The target is a helix-turn-helix (HTH) transcriptional regulator from Lentisphaerota, or possibly one domain of it.

Target sequence: MTPASRDIPSPIRSLIEAAGHFTQSLGLGRVLGQIYAFLYFTPHPRTLDDLTHALGISKGSASMGVRQLAQWGALEPVWVKGDRKDYYRARDNFGRILKNILQDMAGKRLEASAMALTEAEHAIHPHPSPGIDPDSEAFIQQRLETLRAFQHKIQSAWGSFAVGFLSK

Its site is mostly helical. A largely nonpolar surface includes A18, A19, F22, Y36, Y40, F94, L98 and L102, with H21 and S25 alongside, the basic R96 and K99 nearby, and a further patch from A162 to K168.

The binder is a 63-residue minibinder that meets this site mainly through two helices.

Starting sequence: LAELADPDNPAGQFFMLMMPPVLYAPKDGAGPDLSEEDREINAAMRELFRPVFEEYLRRARAR

Here is the predicted structure of the unmutated complex.
């Protein structure tokens, strides 16, 4: 453990930790929430080096986390006259940020499910693995076809929901 | 997400800290200026997470 920043007031450290729990509960890891909360409650834009020192994370983790948060519109670059370092600050539009996170997560989960089905389908088609009798293969193939149809329905419904979501 | 509806869970506490502008329409300029699109997004998020907010408040009151 690096001696963590003692410059962050205790109530703010607690909020940063809670933000880490929030993104962890979404399956995104603690770092994203910690970066966002640190920037959100800090009055001035910060650099990647500031993030590493305040949060005790590697510069690689800080760089990747900033990139992901920027993709969700959670933070923005800030130009500081006379300084060529990249500075960042948090955006204060949590509803839009949350929408972007949910859309990204749903898309990734649906894509992973589709890939798993494709791998299973390739393992069975065009011919069975040794040791599987024809009746078992036919049953498994029927199950996979049913799952694929269901996966397509969910993916289509989610796409329509996301479009309606944005229109509102 | 059961964790977000739990007032004793830090994840839920943070979520509920950040959600008031989403949960409630801004009063006469009380929050940052929001575009019409952002107001619509907030309304949609409010409806989507309504069950979570209601359960969180129910548990918090029951304490």
């Amino acid at each position: 453990m690096t001696p963590a920043s003692r410059d962050i007031p205790s109530p703010i450290r607690s909020l940063i930790e809670a933000a880490g729990h929030f993104t962890q509960s979404l399956g995104l890891g603690r770092v994203l929430g910690q970066i966002y909360a640190f920037l959100y409650f800090t009055p001035h834009p910060r650099t990647l080096d500031d993030l590493t020192h305040a949060l005790g994370i590697s510069k690689g983790s800080a760089s990747m986390g900033v990139r992901q948060l920027a993709q969700w519109g959670a933070l923005e670059p800030v130009w500081v006259k006379g300084d060529r370092k990249d500075y960042y600050r948090a955006r204060d539009n949590f509803g839009r940020i949350l929408k972007n996170i949910l859309q990204d997560m749903a898309g990734k989960r649906l894509e992973a499910s589709a890939m798993a089905l494709t791998e299973a389908e390739h393992a069975i088609h065009p011919h069975p693995s040794p040791g599987i009798d024809p009746d078992s293969e036919a049953f498994i193939q029927q199950r996979l076809e049913t799952l694929r149809a269901f996966q397509h329905k969910i993916q289509s419904a989610w796409g329509s929901f996301a479009v309606g979501f944005l229109s509102k | 997400l059961a964790e977000l509806a739990d007032p004793d869970n830090p994840a839920g506490q943070f979520f509920m800290l950040m959600m008031p502008p989403v949960l409630y329409a801004p009063k006469d300029g009380a929050g940052p200026d929001l575009s019409e699109e952002d107001r619509e997004i907030n309304a949609a998020m409010r409806e989507l997470f309504r069950p979570v907010f209601e359960e969180y408040l129910r548990r918090a009151r029951a304490r």

Every structure and effect described here is a computer prediction, not a measurement. Each design is made from the best one so far, the incumbent, and compared with it.

## Design 1: a loop charge

Does K27E improve predicted binding? No, it is on a par, and the change is not kept. Binder position 27 lies in a loop and has no lasting contact with the target as either lysine or glutamate, which may be why reversing its charge matters so little.

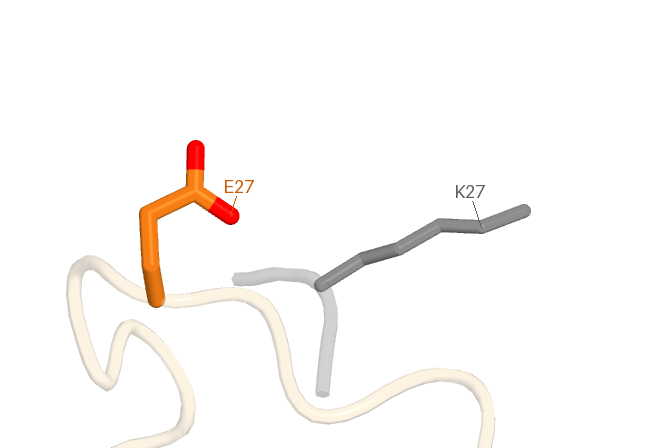
K27E, with the old binder laid onto the new pose and no target residue near enough to draw; in close-ups the old side chain is gray, the new one orange and target residues blue. Here and below, any dashes link polar atoms that lie close in one sampled model; only those that persist from model to model count as bonds in the text.

## Design 2: both helices and a loop

Is F14Y+L34H+E37Q+D38W predicted to bind more tightly or more loosely? Far more loosely, and the incumbent stays. Binder F14 in helix 1 rests against target A18, A19 and F22, while binder E37 and D38 in helix 2 form salt bridges with target R96. The binder's loop residue L34 has no regular partner.

The variant cannot be placed reliably. Removing both acids and adding a hydroxyl at a nonpolar contact could each hurt, but their effects cannot be separated.

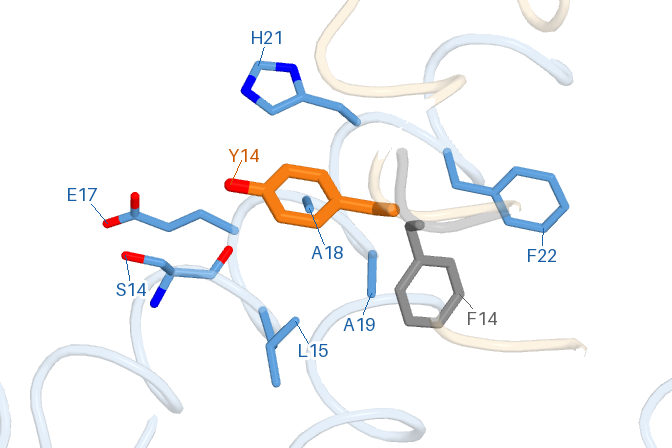
F14Y beside target A18, A19 and F22, with the variant laid onto the earlier design's pose.

## Design 3: position 11

After A11D, is the binder expected to attach better? No, much less well, so alanine stays. Binder A11 in helix 1 sits against target H21 and F22, and with aspartate there is no dependable pose. A likely reason is that this snug spot cannot take a larger, charged group that needs water around it.

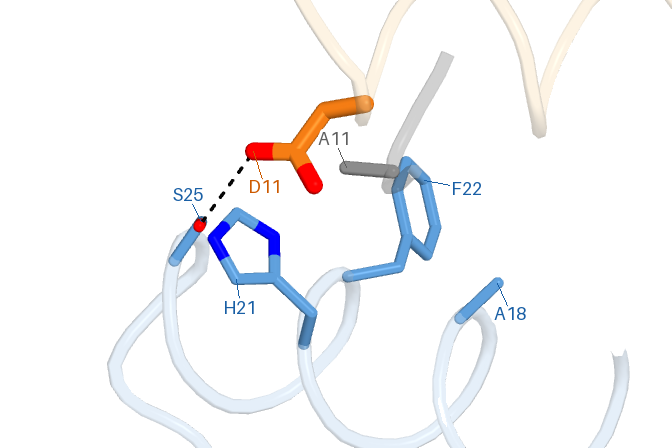
A11D with target A18, H21, F22 and S25.

## Design 4: helix 2 and a loop

Is the modelled binder improved by K27E+A44E+F53H+E54R? It appears so, and all four changes pass into the new incumbent. In helix 2, binder A44 lay against target F165, whereas E44 lies along target K99 and forms a salt bridge with it. Binder positions 27, 53 and 54 hold no steady contact before or after.

Elsewhere, binder L1 gains target F165, binder L48 gains target A162 and V163, and binder E40 leaves target K168. The new charge pair is a plausible source of the gain, but A44E is not tested alone.

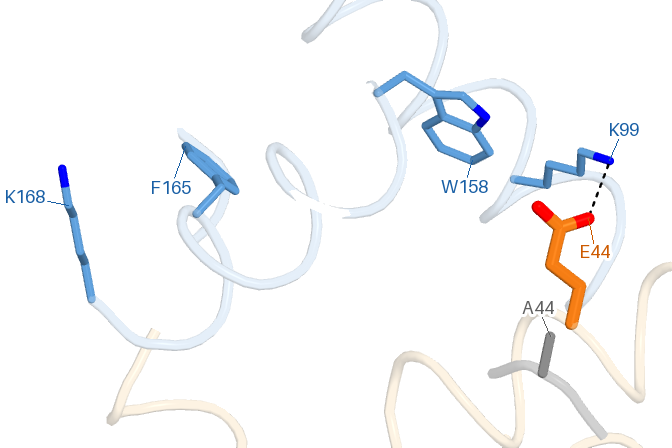
A44E with target K99, W158, F165 and K168.

## Design 5: a loop proline

Does P32A strengthen predicted binding? No, it stays about level, and the change is dropped. Neither proline nor alanine engages the target from this binder loop, and the stiffness of proline seems unnecessary here.

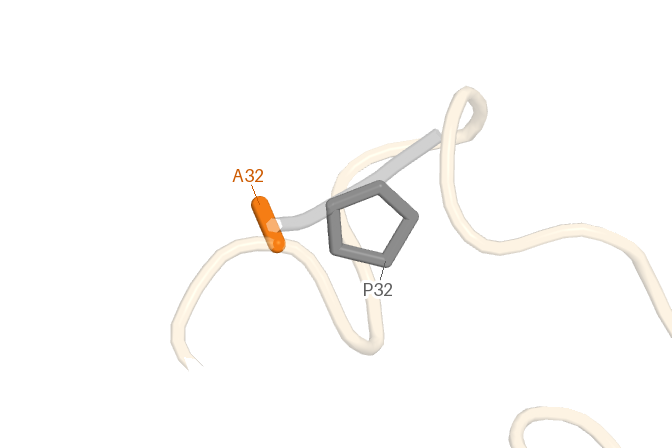
P32A, with no target residue close enough to draw.

## Design 6: four nonpolar positions

Is P10M+M18I+L48W+F49L a tighter or a looser binder in the prediction? Much looser, so it is set aside. In helix 1, binder P10 touches target A18 and H21, and binder M18 touches target Y40 and F94. In helix 2, binder L48 meets target A162, V163 and L166, and binder F49 meets target L98, L102 and L166.

No trustworthy pose remains. All the replacements are nonpolar, which suggests that shape matters as well as greasiness, though no single change can be blamed.

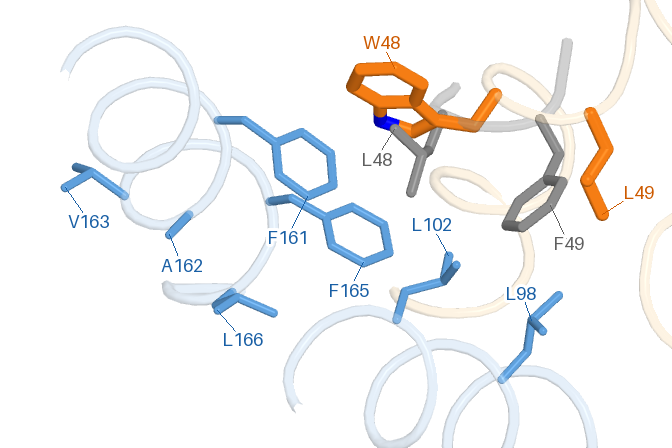
L48W+F49L with target L98, L102, A162, V163 and L166.

## Design 7: a hydroxyl at position 15

With F15Y, does the modelled binder attach better? No, far less well, and phenylalanine stays. From helix 1, binder F15 reaches target F22, F94 and L98, but tyrosine keeps only F22. Its hydroxyl adds length and polarity, and probably fits poorly among these nonpolar side chains.

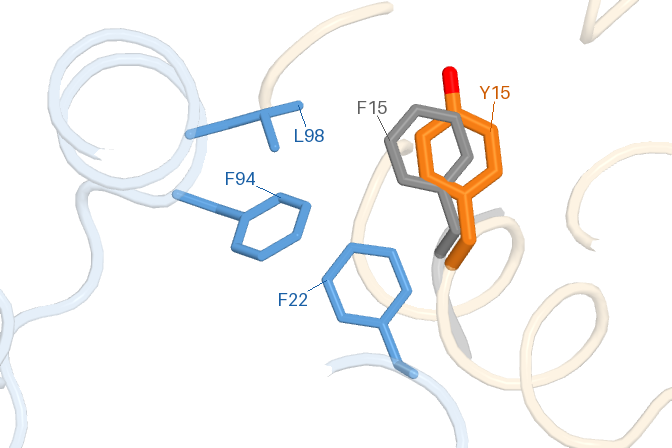
F15Y with target F22, F94 and L98.

## Design 8: both helices

Does P10F+F14L+V22S+L48Y improve the binder? It appears not; predicted binding worsens sharply, and the incumbent holds. Binder P10 and F14 normally cover target A18 and its neighbours, binder V22 in helix 1 grazes target G95, and binder L48 lies on target A162, V163 and L166.

The variant has no well-defined placement. New rings at binder positions 10 and 48 might crowd the interface while leucine underfills position 14, but these remain guesses.

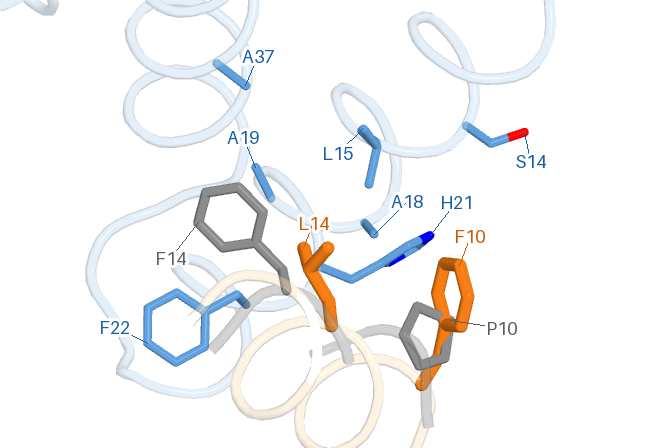
F14L+P10F with target A18, A19, H21 and F22.

## Design 9: alanine at position 15

Is predicted binding better with F15A? No, it declines steeply, and the change is discarded. Alanine removes the binder ring that spans target F22, F94 and L98, and no reliable pose is found. Taken with the tyrosine result, this suggests that the pocket needs a side chain both large and fully nonpolar.

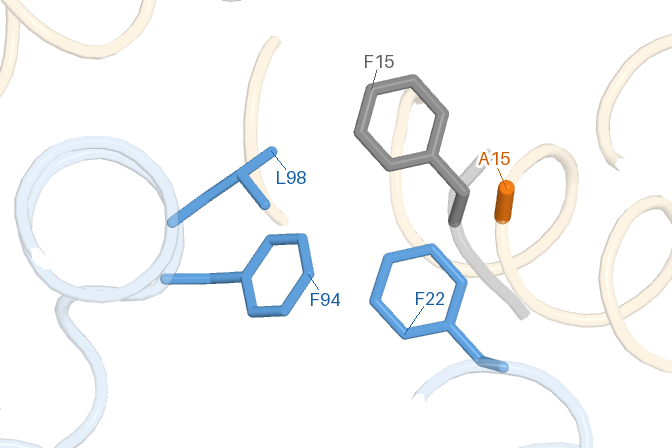
F15A with target F22, F94 and L98.

## Design 10: position 23

Is the expected grip of L23F tighter or looser? Tighter, and it becomes the incumbent. Binder position 23 in helix 1 makes no sustained target contact with either side chain. Elsewhere, binder M18 picks up target Y36, while binder L48 loses target V163 and L166, and binder F49 also loses L166. These shifts do not clearly explain the gain, which may be indirect.

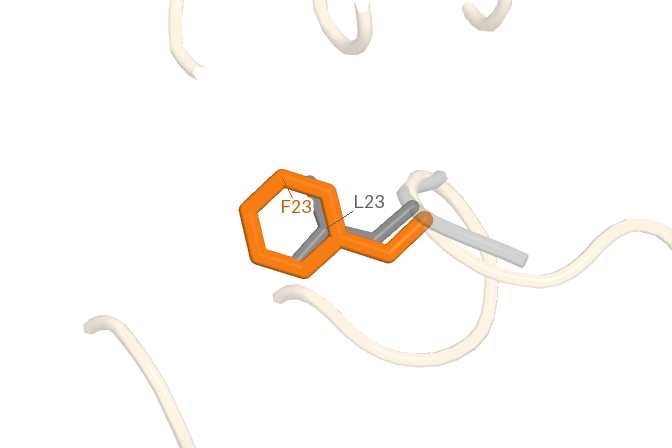
L23F, with no target residue near enough to show.

## Design 11: position 3

After E3L, is attachment predicted to be better? No, the binder attaches less well, and glutamate stays. Binder E3, in the opening loop, rests against target S25, which leucine only brushes. A long polar side chain may suit this serine better than a branched, greasy one.

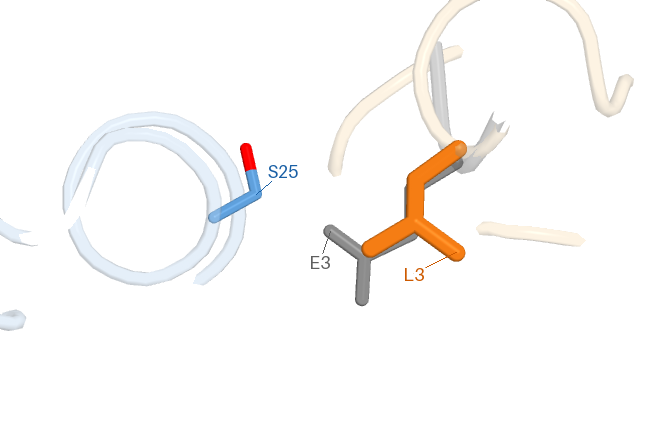
E3L with target S25.

## Design 12: mostly helix 2

Is the binder improved by V22L+E37Y+N42W+M45T? It appears not; computed binding is far worse, and nothing is kept. Binder V22 and N42 just skim target G95, with N42 also brushing target R96. Binder E37 pairs with that arginine, and binder M45 lies across target G95, L98 and K99.

The variant finds no convincing pose. A lost salt bridge, a bulky tryptophan and a short, polar threonine in place of methionine are all possible causes.

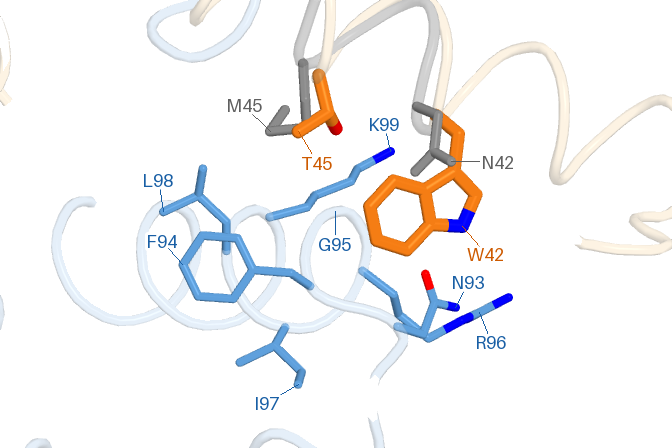
M45T+N42W near target G95, R96, L98 and K99, with the variant laid onto the earlier design's pose.

## Design 13: position 14

Does F14W improve modelled binding? No, it falls a long way, so phenylalanine remains. Tryptophan keeps the contacts of binder F14 with target A18, A19 and F22, and adds target L15, A37 and F41. Binder V22 gains target F94, binder I41 gains target G95, and binder N42 hydrogen-bonds to that glycine's backbone, while binder M18 loses target Y36.

The contacts do not account for the drop, although the larger ring may disturb how the binder sits. Touching more of the target does not guarantee a better prediction.

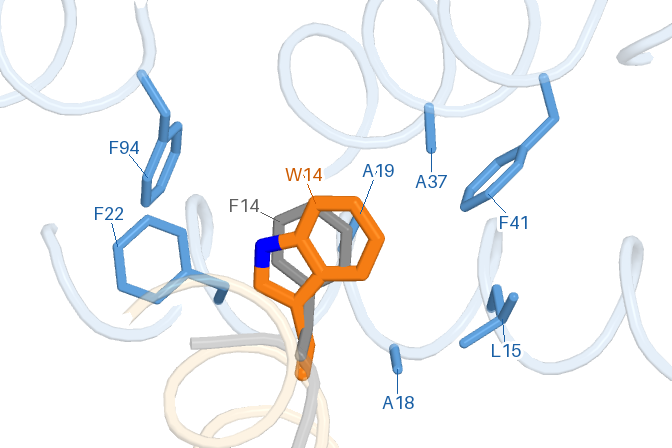
F14W with target L15, A18, A19, F22, A37 and F41.

## Design 14: along helix 2

Is S35K+E44L+E47I+F49M predicted to be tighter or looser? Far looser, and the incumbent stands. Binder S35 in the loop and E47 in helix 2 have no fixed target partners. Binder E44, however, pairs with target K99, and binder F49 covers target L98 and L102.

The variant's placement is uncertain. Leucine cannot form the salt bridge and methionine lacks the flat ring, so either could contribute.

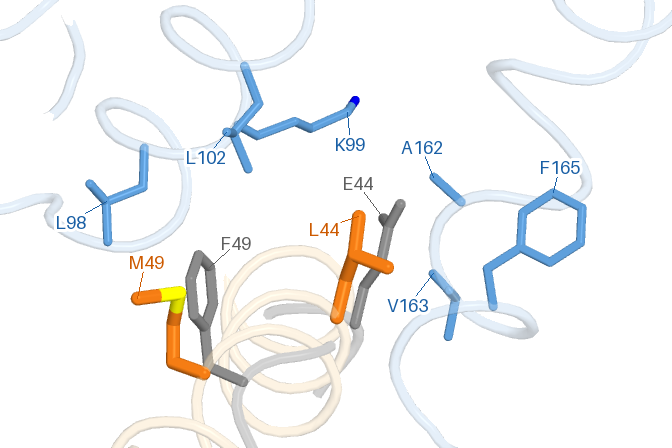
E44L+F49M with target L98, K99 and L102.

## Design 15: a helix proline

Once P20Q is made, should the binder attach better? Yes, the prediction improves, and this is the new incumbent. Binder position 20 in helix 1 has no persistent target contact either way, and binder F15 loses touch with target F94, so contacts do not explain the gain. Glutamine can donate the backbone hydrogen bond that proline cannot, which may help the helix.

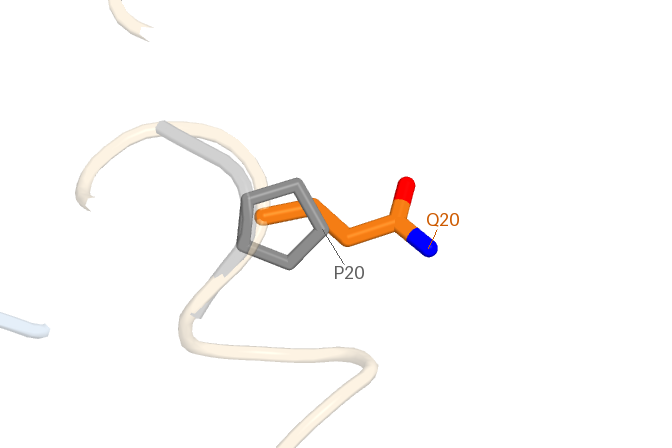
P20Q, with no target residue within drawing range.

## Design 16: the opening loop and helix 1

Does E3R+L4F+F15M+M19I make a better binder? It appears not; predicted binding worsens greatly, and the changes are dropped. Binder R3 still lies against target S25 and adds a hydrogen bond to its backbone. Binder F4 extends leucine's contact with target F22 to S25 and L26, and binder L48 gains target S167.

In helix 1, however, both changes give up target L98: binder M15 keeps only target F22, and binder I19 only target F94. That loss may outweigh the gains in the loop. This would agree with the other changes at position 15, though F15M is not isolated.

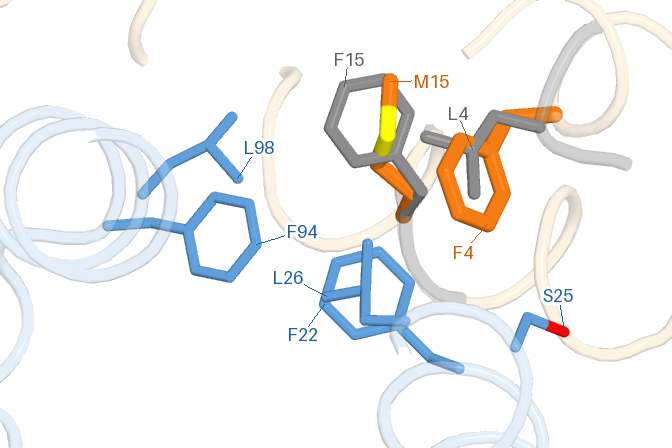
L4F+F15M with target F22, S25, L26, F94 and L98.

## What this target wants

The best design overall is design 15, which carries P20Q+L23F+K27E+A44E+F53H+E54R. It is predicted to bind far better than the start, with a confidently modelled interface.

Final sequence: LAELADPDNPAGQFFMLMMQPVFYAPEDGAGPDLSEEDREINAEMRELFRPVHREYLRRARAR

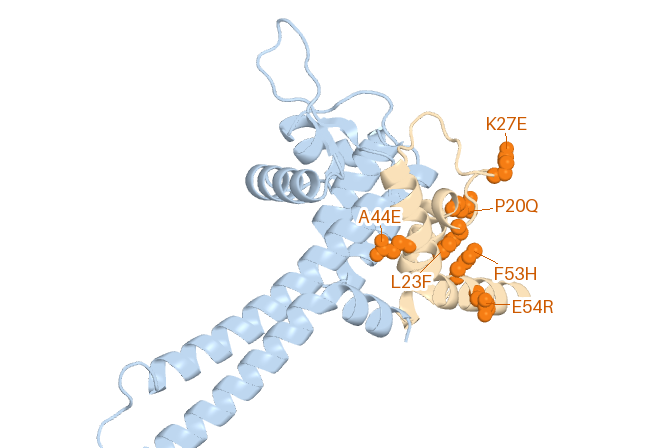
The whole final complex, with the target pale blue, the binder pale orange and side chains that differ from the start as orange spheres.

The predictions favor a closely fitted nonpolar face on helix 1. The clearest evidence is for a small, uncharged binder A11 against target H21 and F22, binder F14 over target A18, A19 and F22, and binder F15 between target F22 and L98. Binder P10, M18 and M19 complete this face, though they are changed only in groups. In the opening loop, binder E3 is preferred to leucine beside target S25.

On helix 2, the favored design sets acids against basic residues: binder E37 and D38 with target R96, and binder E44 with target K99. Nonpolar binder I41, M45, L48 and F49 cover the surface around target L98, K99, L102 and V163. Support for these positions comes from the modelled contacts and from grouped changes, so it is less direct.

Away from the interface, the predictions favor glutamine at binder position 20 and phenylalanine at 23. They argue against aspartate at 11, tryptophan at 14, tyrosine or alanine at 15, and replacing several established contact residues at once.